Engineer: The target is a fibronectin type-III domain-containing protein from Bacteroidota, and the binder is a 65-residue minibinder.
Target sequence: MVAPTPGSQTDDAVLLDWTDVDGAYSYRVQVSTKADFTSAIYTDKVYEYSEAIIQNLEQNKTHYWRALPLSKTGAEGRWSEIFTFVPVRQAEFPINPSQIYPDNGTGNHDRSVRIRWASVEDAISYHLVVTIDEDMLLYQVDLENVKSTSYLVEGLVLTYPYWWKVRTLNAAGYSEWSPVWIFQVKDEDE
Starting binder sequence: MSEEELLKLYKKDKKAVYKLFYKRIFYFKEMLKKFEGNPKKREKIKKDYKEFLQEMMEFLKKAQQ

This is the structural model for those sequences.
Amino acid sequence: MVAPTPGSQTDDAVLLDWTDVDGAYSYRVQVSTKADFTSAIYTDKVYEYSEAIIQNLEQNKTHYWRALPLSKTGAEGRWSEIFTFVPVRQAEFPINPSQIYPDNGTGNHDRSVRIRWASVEDAISYHLVVTIDEDMLLYQVDLENVKSTSYLVEGLVLTYPYWWKVRTLNAAGYSEWSPVWIFQVKDEDE
Amino acid sequence: MSEEELLKLYKKDKKAVYKLFYKRIFYFKEMLKKFEGNPKKREKIKKDYKEFLQEMMEFLKKAQQ
Repeated sequence: MVAPTPGSQTDDAVLLDWTDVDGAYSYRVQVSTKADFTSAIYTDKVYEYSEAIIQNLEQNKTHYWRALPLSKTGAEGRWSEIFTFVPVRQAEFPINPSQIYPDNGTGNHDRSVRIRWASVEDAISYHLVVTIDEDMLLYQVDLENVKSTSYLVEGLVLTYPYWWKVRTLNAAGYSEWSPVWIFQVKDEDE
Repeated sequence: MSEEELLKLYKKDKKAVYKLFYKRIFYFKEMLKKFEGNPKKREKIKKDYKEFLQEMMEFLKKAQQ
């Protein structure tokens, strides 16, 4: 039985799976976009089991692969027949999150603000930016890999506005940024 | 103006300090616009602006404690 199996593709990756060969200790696997394997080889590695995960594959292009059984002493058997597959990315790029709090254009916020946004289906994480600079040349918060849908920003400057935006990361990559929202910190502490 | 002098001004009239900072920010943004076709000068201006913003933020955090 030979894979890729249906539904196994993610992130430009594929699981290759082949039938074990009696007496094989390991396997050398080659993957290429050329049927003769002379160039564009994505891997030429040795694997202990009859499966391999290959990453960084070009989408919508025929790939060729084959396996070579190796004995315990490294003696080579025969190359398998050449198999083909076409990577087709199943994941769609995510949508940007809907922002929740602070609401756009609002003022009188405290010097500590828990910024919140709505979750996005299949999100791995979010990227949050908060800045005192409207042109986004400097960030007070520039935080990737946010796992939750909120973040507590502390030490905000009284009277000043802040701009913020957020984007989603999923298996396909980053969404577009959300719209840029603005909030203003209160003029005075109590 | 020194940090000590700026802090004294802040305690006396904090809005005067905010005005000075906003005027400085406006200056940097006008300089970026003026040199739109000059990558080297724009990079220097951006670096100086980032330094100013960092210094401004540090000052205000101290003054507002």

Analyst: The structures and the verdicts on binding are all computed, by a structure prediction model that scores the interface; none of them is a laboratory result.

Engineer: The first mutation is Y18H, in the binder's helix 2. What does the tyrosine touch, and what does histidine do?

Analyst: Y18 lies against the target's T159 and Y160, on a strand. The swap is strongly favored by the calculation, so H18 joins the incumbent. It keeps both contacts and adds an H-bond to the target's Y160. A likely reason is that histidine is still aromatic but offers this polar partner more than tyrosine does.

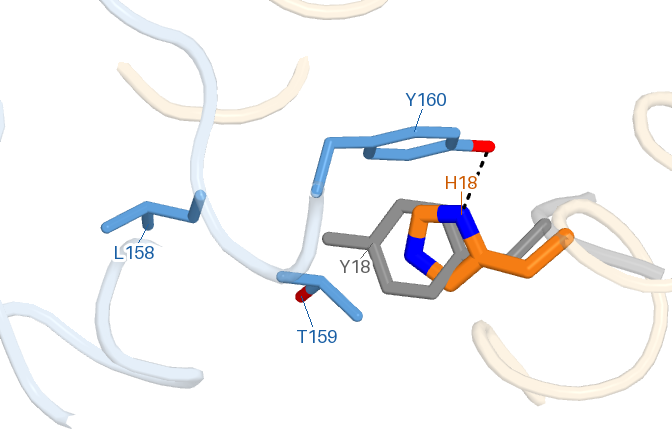
Close-up of Y18H with the target's L158, T159 and Y160; the old side chain is gray, the new one orange and the target's residues blue. Throughout, dashed lines are the polar contacts of just the one model drawn; some don't hold up in repeat predictions, and the text doesn't count them.

Engineer: Next is Y22A, also in helix 2. Is that tyrosine needed?

Analyst: Y22 rests on the target's Y160. Computed binding neither rises nor falls when it goes, and the incumbent stays as it is. A22 has no lasting contact with the target. The inference is that tyrosine's contact here contributes little, since removing nearly the whole side chain costs nothing visible.

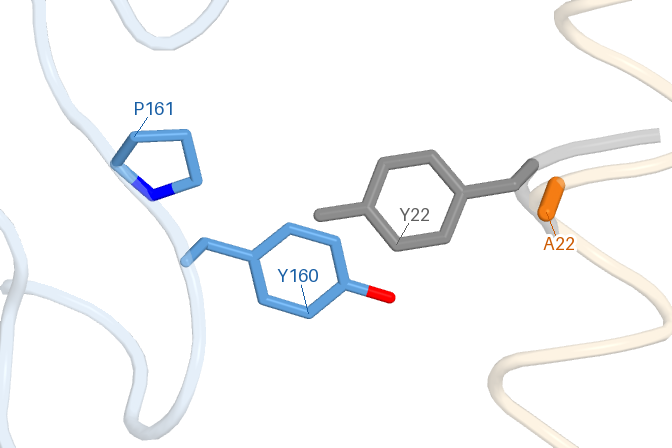
Close-up of Y22A, with the target's Y160 and P161 drawn.

Engineer: This round pairs Y22R with Y49D. Y22 is still on Y160; what does Y49 hold?

Analyst: Y49, in helix 3, H-bonds to the target's D133 and lies against D133 and L137, both in a loop. The pair ranks level with the incumbent, which is kept. R22 H-bonds to the backbone of T159, while D49 stays against L137 but puts a negative charge near D133 and D135. K29 also loses its salt bridge with D133. Perhaps a gain at one site offsets a cost at the other, but the two mutations are not separated.

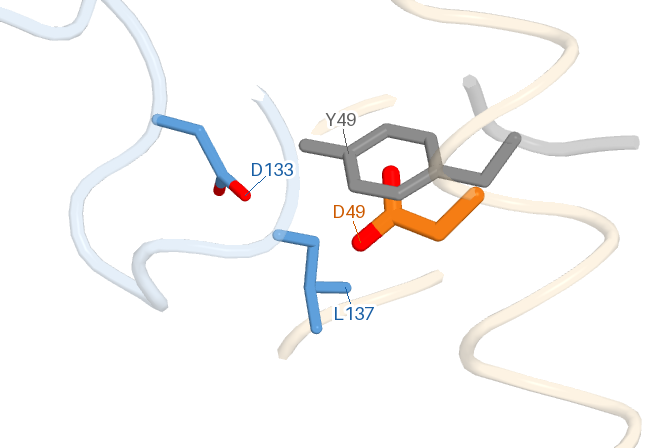
Close-up of Y49D, with the target's D133 and L137 drawn.

Engineer: Now M57E, in helix 3. What surrounds the methionine?

Analyst: In the incumbent, M57 sits against the target's I132, Q140 and V157. With glutamate there, the modelled interaction gets much weaker, and the mutation is dropped. E57 only grazes G155, the whole pose shifts, and Q64 loses its backbone H-bond to R111. The probable cause is a charged side chain placed where nonpolar I132 and V157 offer it nothing.

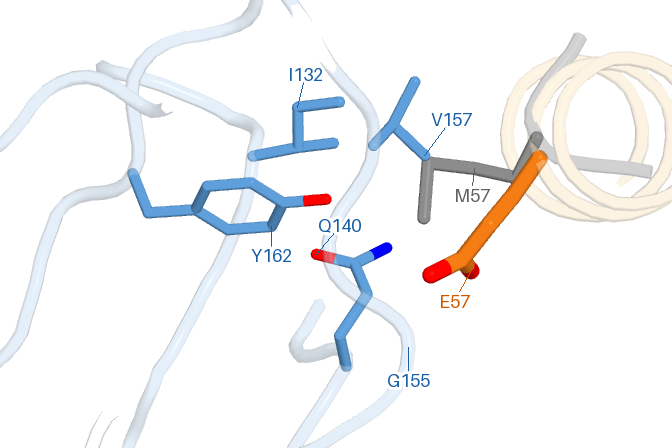
Close-up of M57E, with the target's I132, Q140, G155, V157 and Y162 drawn.

Engineer: Back to position 49, this time with Y49N alone. The tyrosine still has its H-bond to D133 and its contact with L137?

Analyst: It does, along with contact to D133 itself. Asparagine is inferior by the score, by a plain margin, so Y49 remains. N49 makes only faint contact with D133, D135 and L137. K29 gives up its salt bridges with D133 and D135 for one with E134. The loss of firm contact at 49 probably matters, though D49 ranked level when it came with Y22R, so the contacts don't settle the question.

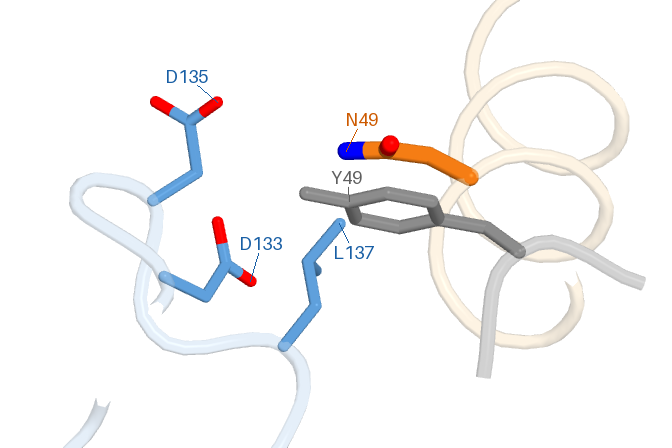
Close-up of Y49N, with the target's D133, D135 and L137 drawn.

Engineer: M57L is a gentler change at position 57, nonpolar for nonpolar. Does it alter anything?

Analyst: M57 starts from the same three neighbors, I132, Q140 and V157. Leucine ranks better, and L57 enters the incumbent. It touches the same three target residues, so the list of contacts doesn't explain the gain. What can be said is that a nonpolar side chain suits this spot and a charged one does not.

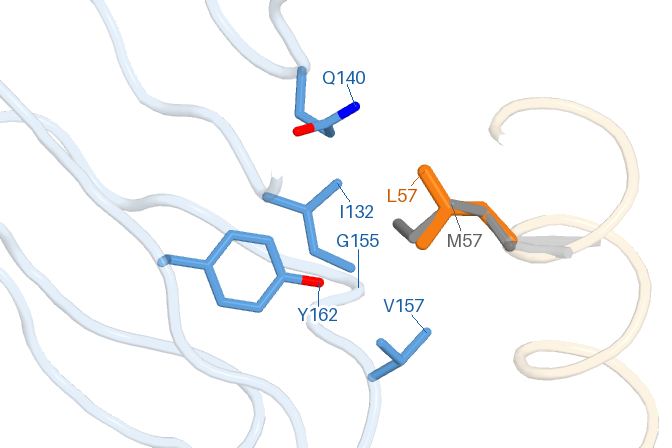
Close-up of M57L, with the target's I132, Q140, G155, V157 and Y162 drawn.

Engineer: H18Y puts the original tyrosine back at position 18, now beside L57. H18 has T159, Y160 and the H-bond to Y160. Does it still matter?

Analyst: Computed binding goes down sharply, so H18 stays. Y18 still lies against T159 and Y160, but the H-bond is gone and L57 loses V157. This mirrors the first round, and the missing H-bond is again the likeliest reason.

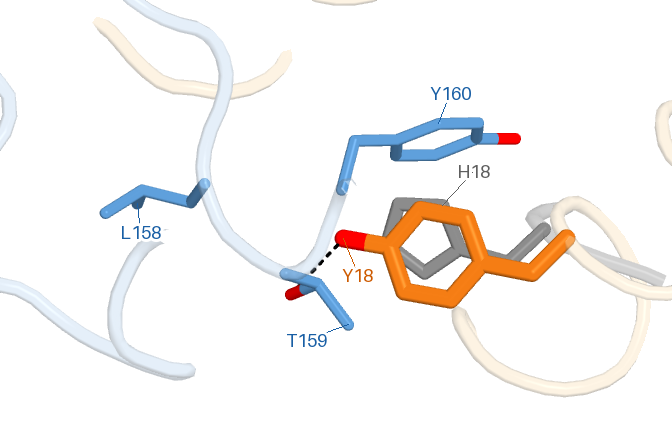
Close-up of H18Y, with the target's L158, T159 and Y160 drawn.

Engineer: Y49K puts a positive charge at position 49, where tyrosine has its H-bond to D133 and its contact with L137. K29 already bridges the acids nearby. Is there room for another lysine?

Analyst: The modelled interaction gets stronger, and K49 is carried forward. It forms salt bridges with the target's D133 and D135 and still lies against L137. K29 loses its own bridges to those two acids, so the charge pairing moves from one lysine to the other. The inference is that K49 suits the site twice over, with its charge facing the acids and its carbon chain against the leucine.

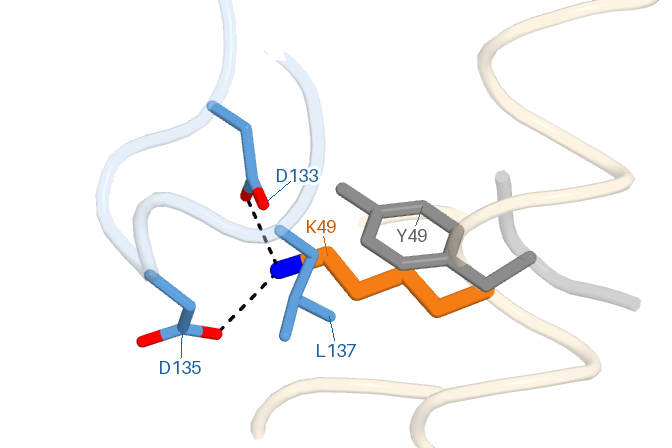
Close-up of Y49K, with the target's D133, D135 and L137 drawn.

Engineer: K50F is next door in helix 3, where the lysine rests on the target's L138. Does an aromatic ring do more on a leucine?

Analyst: There is no real change in rank, and K50 is retained. F50 reaches both L137 and L138, so it gains nonpolar contact without a computed benefit. The contacts don't say why.

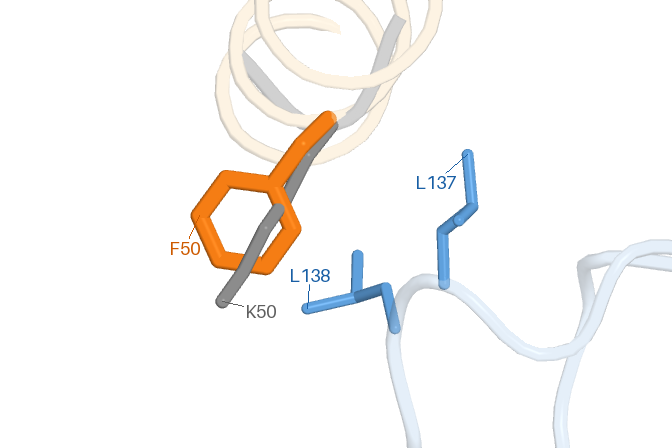
Close-up of K50F, with the target's L137 and L138 drawn.

Engineer: K49R keeps the positive charge at 49. The lysine bridges D133 and D135 and touches L137. Are the two interchangeable?

Analyst: Not by this calculation, which disfavors arginine, so K49 stays. R49 keeps both salt bridges and lies against D135, but it no longer touches L137. That suggests charge alone is not enough here, and that contact with the leucine counts too.

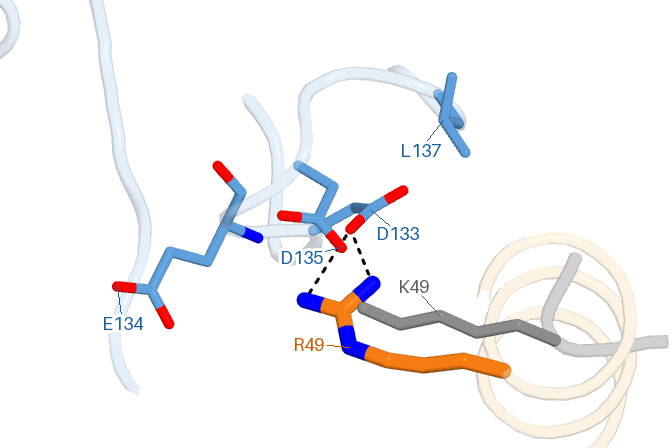
Close-up of K49R, with the target's D133, E134, D135 and L137 drawn.

Engineer: Two helix 2 mutations come together here, K14A and Y22F. K14 has a salt bridge with the target's E188. What about Y22 now?

Analyst: In the incumbent, Y22 H-bonds to the backbone of T159 and rests on Y160. The pair is superior by the score, and both mutations are carried forward. A14 only brushes E188, whose H-bond now comes from the binder's Y10. F22 gives up the H-bond but lies against both T159 and Y160. Phenylalanine's nonpolar ring may suit that surface, but nothing here shows which mutation brings the gain.

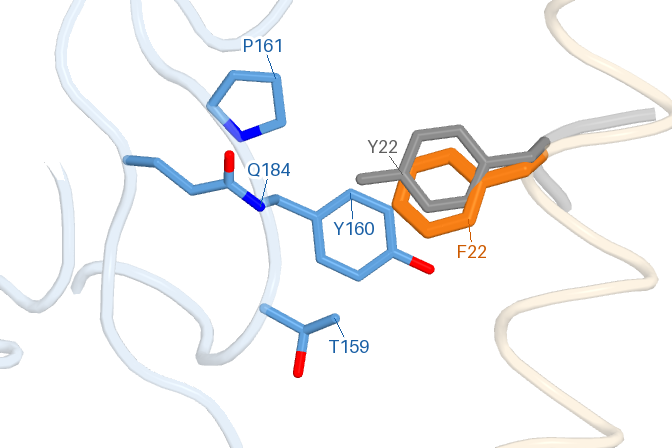
Close-up of Y22F, with the target's T159, Y160, P161 and Q184 drawn.

Engineer: Q64H is near the end of helix 3. What is the glutamine doing?

Analyst: Quite a lot. Its backbone H-bonds to the target's R111, its side chain H-bonds to the backbone of L158, and it lies against V157 and L158. Histidine ranks far worse, and Q64 stays. H64 H-bonds to E188 instead, and all the listed glutamine contacts are lost, as is L57's with V157. One new polar contact probably can't repay that many losses.

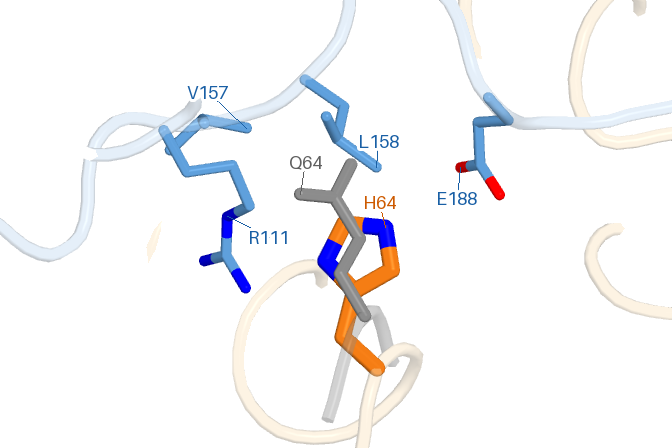
Close-up of Q64H, with the target's R111, V157, L158 and E188 drawn.

Engineer: K50V and Q64V are tried together. K50 now touches both L137 and L138, and Q64 has the contacts just described. Do two small nonpolar side chains manage?

Analyst: The calculation strongly disfavors the pair, and neither is kept. V50 touches only L137, and V64 just skims R111. Nearby, K49 loses L137, L53 loses L138 and L57 loses V157. Valine cannot make glutamine's side-chain H-bond, which may be part of the cost, but the round doesn't divide the blame.

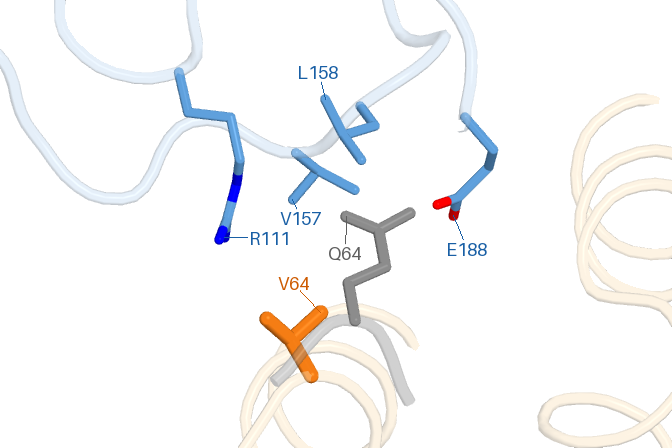
Close-up of Q64V, with the target's R111, V157, L158 and E188 drawn.

Engineer: Q54E adds a negative charge in helix 3. Does Q54 touch much?

Analyst: Only the fringe of L138. Computed binding holds steady, and Q54 remains. E54 has the same slight contact, though K50 loses its own with L138. A position this marginal probably has little to win or lose.

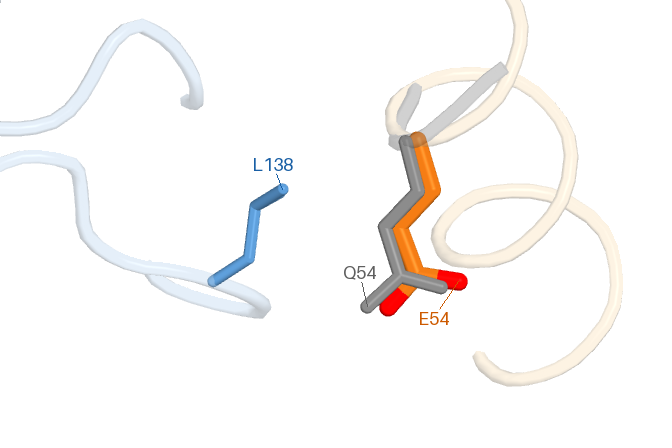
Close-up of Q54E, with the target's L138 drawn.

Engineer: A14S comes with K50L. A14 brushes E188, and K50 rests on L137 and L138. Does either swap help?

Analyst: Together they rank on a par with the incumbent, which stands. S14 still only brushes E188, and L50 keeps L138 but not L137. Y10 and H18 both come to lie against E188. Small side chains at 14 look interchangeable, though the pairing leaves that uncertain.

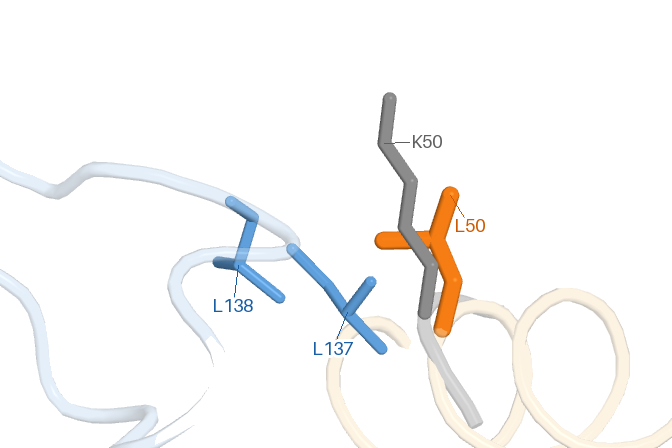
Close-up of K50L, with the target's L137 and L138 drawn.

Engineer: K61Y puts an aromatic ring in helix 3, where the lysine has only slight contact with G155 and V157. Does that tighten things?

Analyst: The score sees no difference, and K61 is kept. Y61 does settle against V157, while K50 loses L138. The contacts don't explain why the added one brings no benefit.

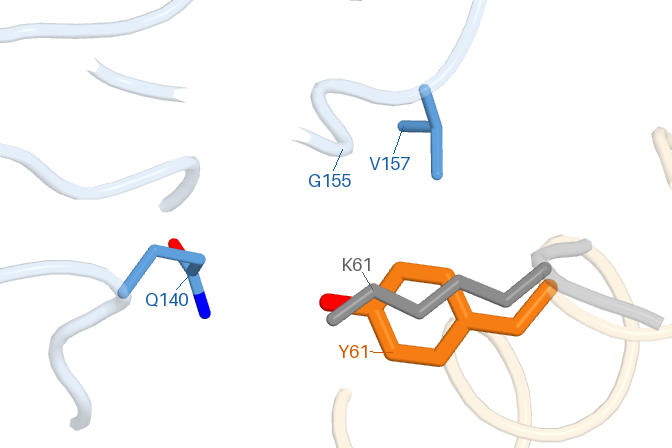
Close-up of K61Y, with the target's Q140, G155 and V157 drawn.

Engineer: A14Y puts a large side chain where alanine only brushes E188. Can the site use it?

Analyst: The modelled interaction becomes far weaker, so A14 stays. Y14 lies against L158 and H-bonds to the backbone of D187, but H18 loses T159 and its H-bond to Y160, and Y10 loses E188. The likely reason is bulk: the new ring gains contacts at the expense of better-placed neighbors.

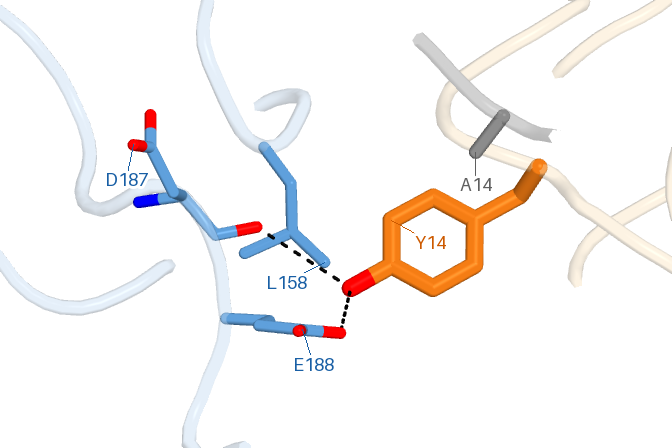
Close-up of A14Y, with the target's L158, D187 and E188 drawn.

Engineer: Which design is the overall best, then?

Analyst: The incumbent with Y18H, M57L, Y49K, K14A and Y22F. It ranks far better than the start, and its predicted interface is confident.
Final binder sequence: MSEEELLKLYKKDAKAVHKLFFKRIFYFKEMLKKFEGNPKKREKIKKDKKEFLQEMLEFLKKAQQ

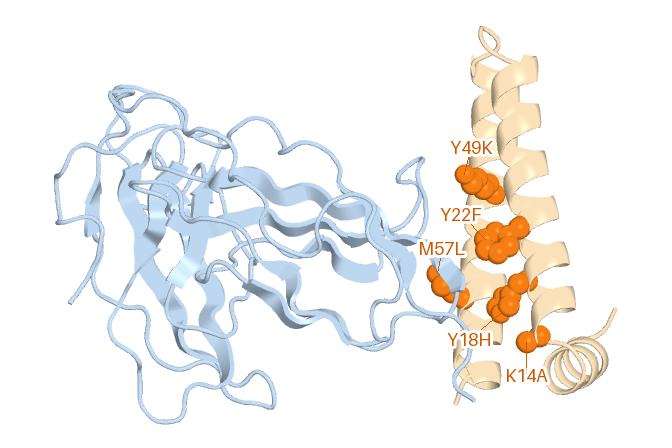
The whole final complex, with the target pale blue, the binder pale orange and the side chains that differ from the start as orange spheres.

Engineer: What does this target want from a binder?

Analyst: The predictions favor histidine at 18, aromatic and able to H-bond to Y160; tyrosine loses out there twice. At 49 they favor lysine, which pairs with D133 and D135 while covering L137. Arginine keeps the charge but ranks worse, as does asparagine. Position 57 calls for a nonpolar side chain against I132 and V157, leucine above methionine, and never glutamate. At 64 glutamine is worth keeping: histidine alone is costly, and valine fails in company with K50V.

Position 14 seems to want something small, since tyrosine there disrupts its neighbors. Phenylalanine at 22 is a reasonable choice, but its gain is shared with K14A, and alanine once ranked level with tyrosine there. Positions 50, 54 and 61 look tolerant of the swaps tried, with K50V unresolved. K46, L53, M56 and L60 also line the modelled interface, against L137, L138, V157 and Y160, but no mutation tests them. Above all, the predictions caution against putting charge on the nonpolar patch, or bulk where it pushes good contacts aside.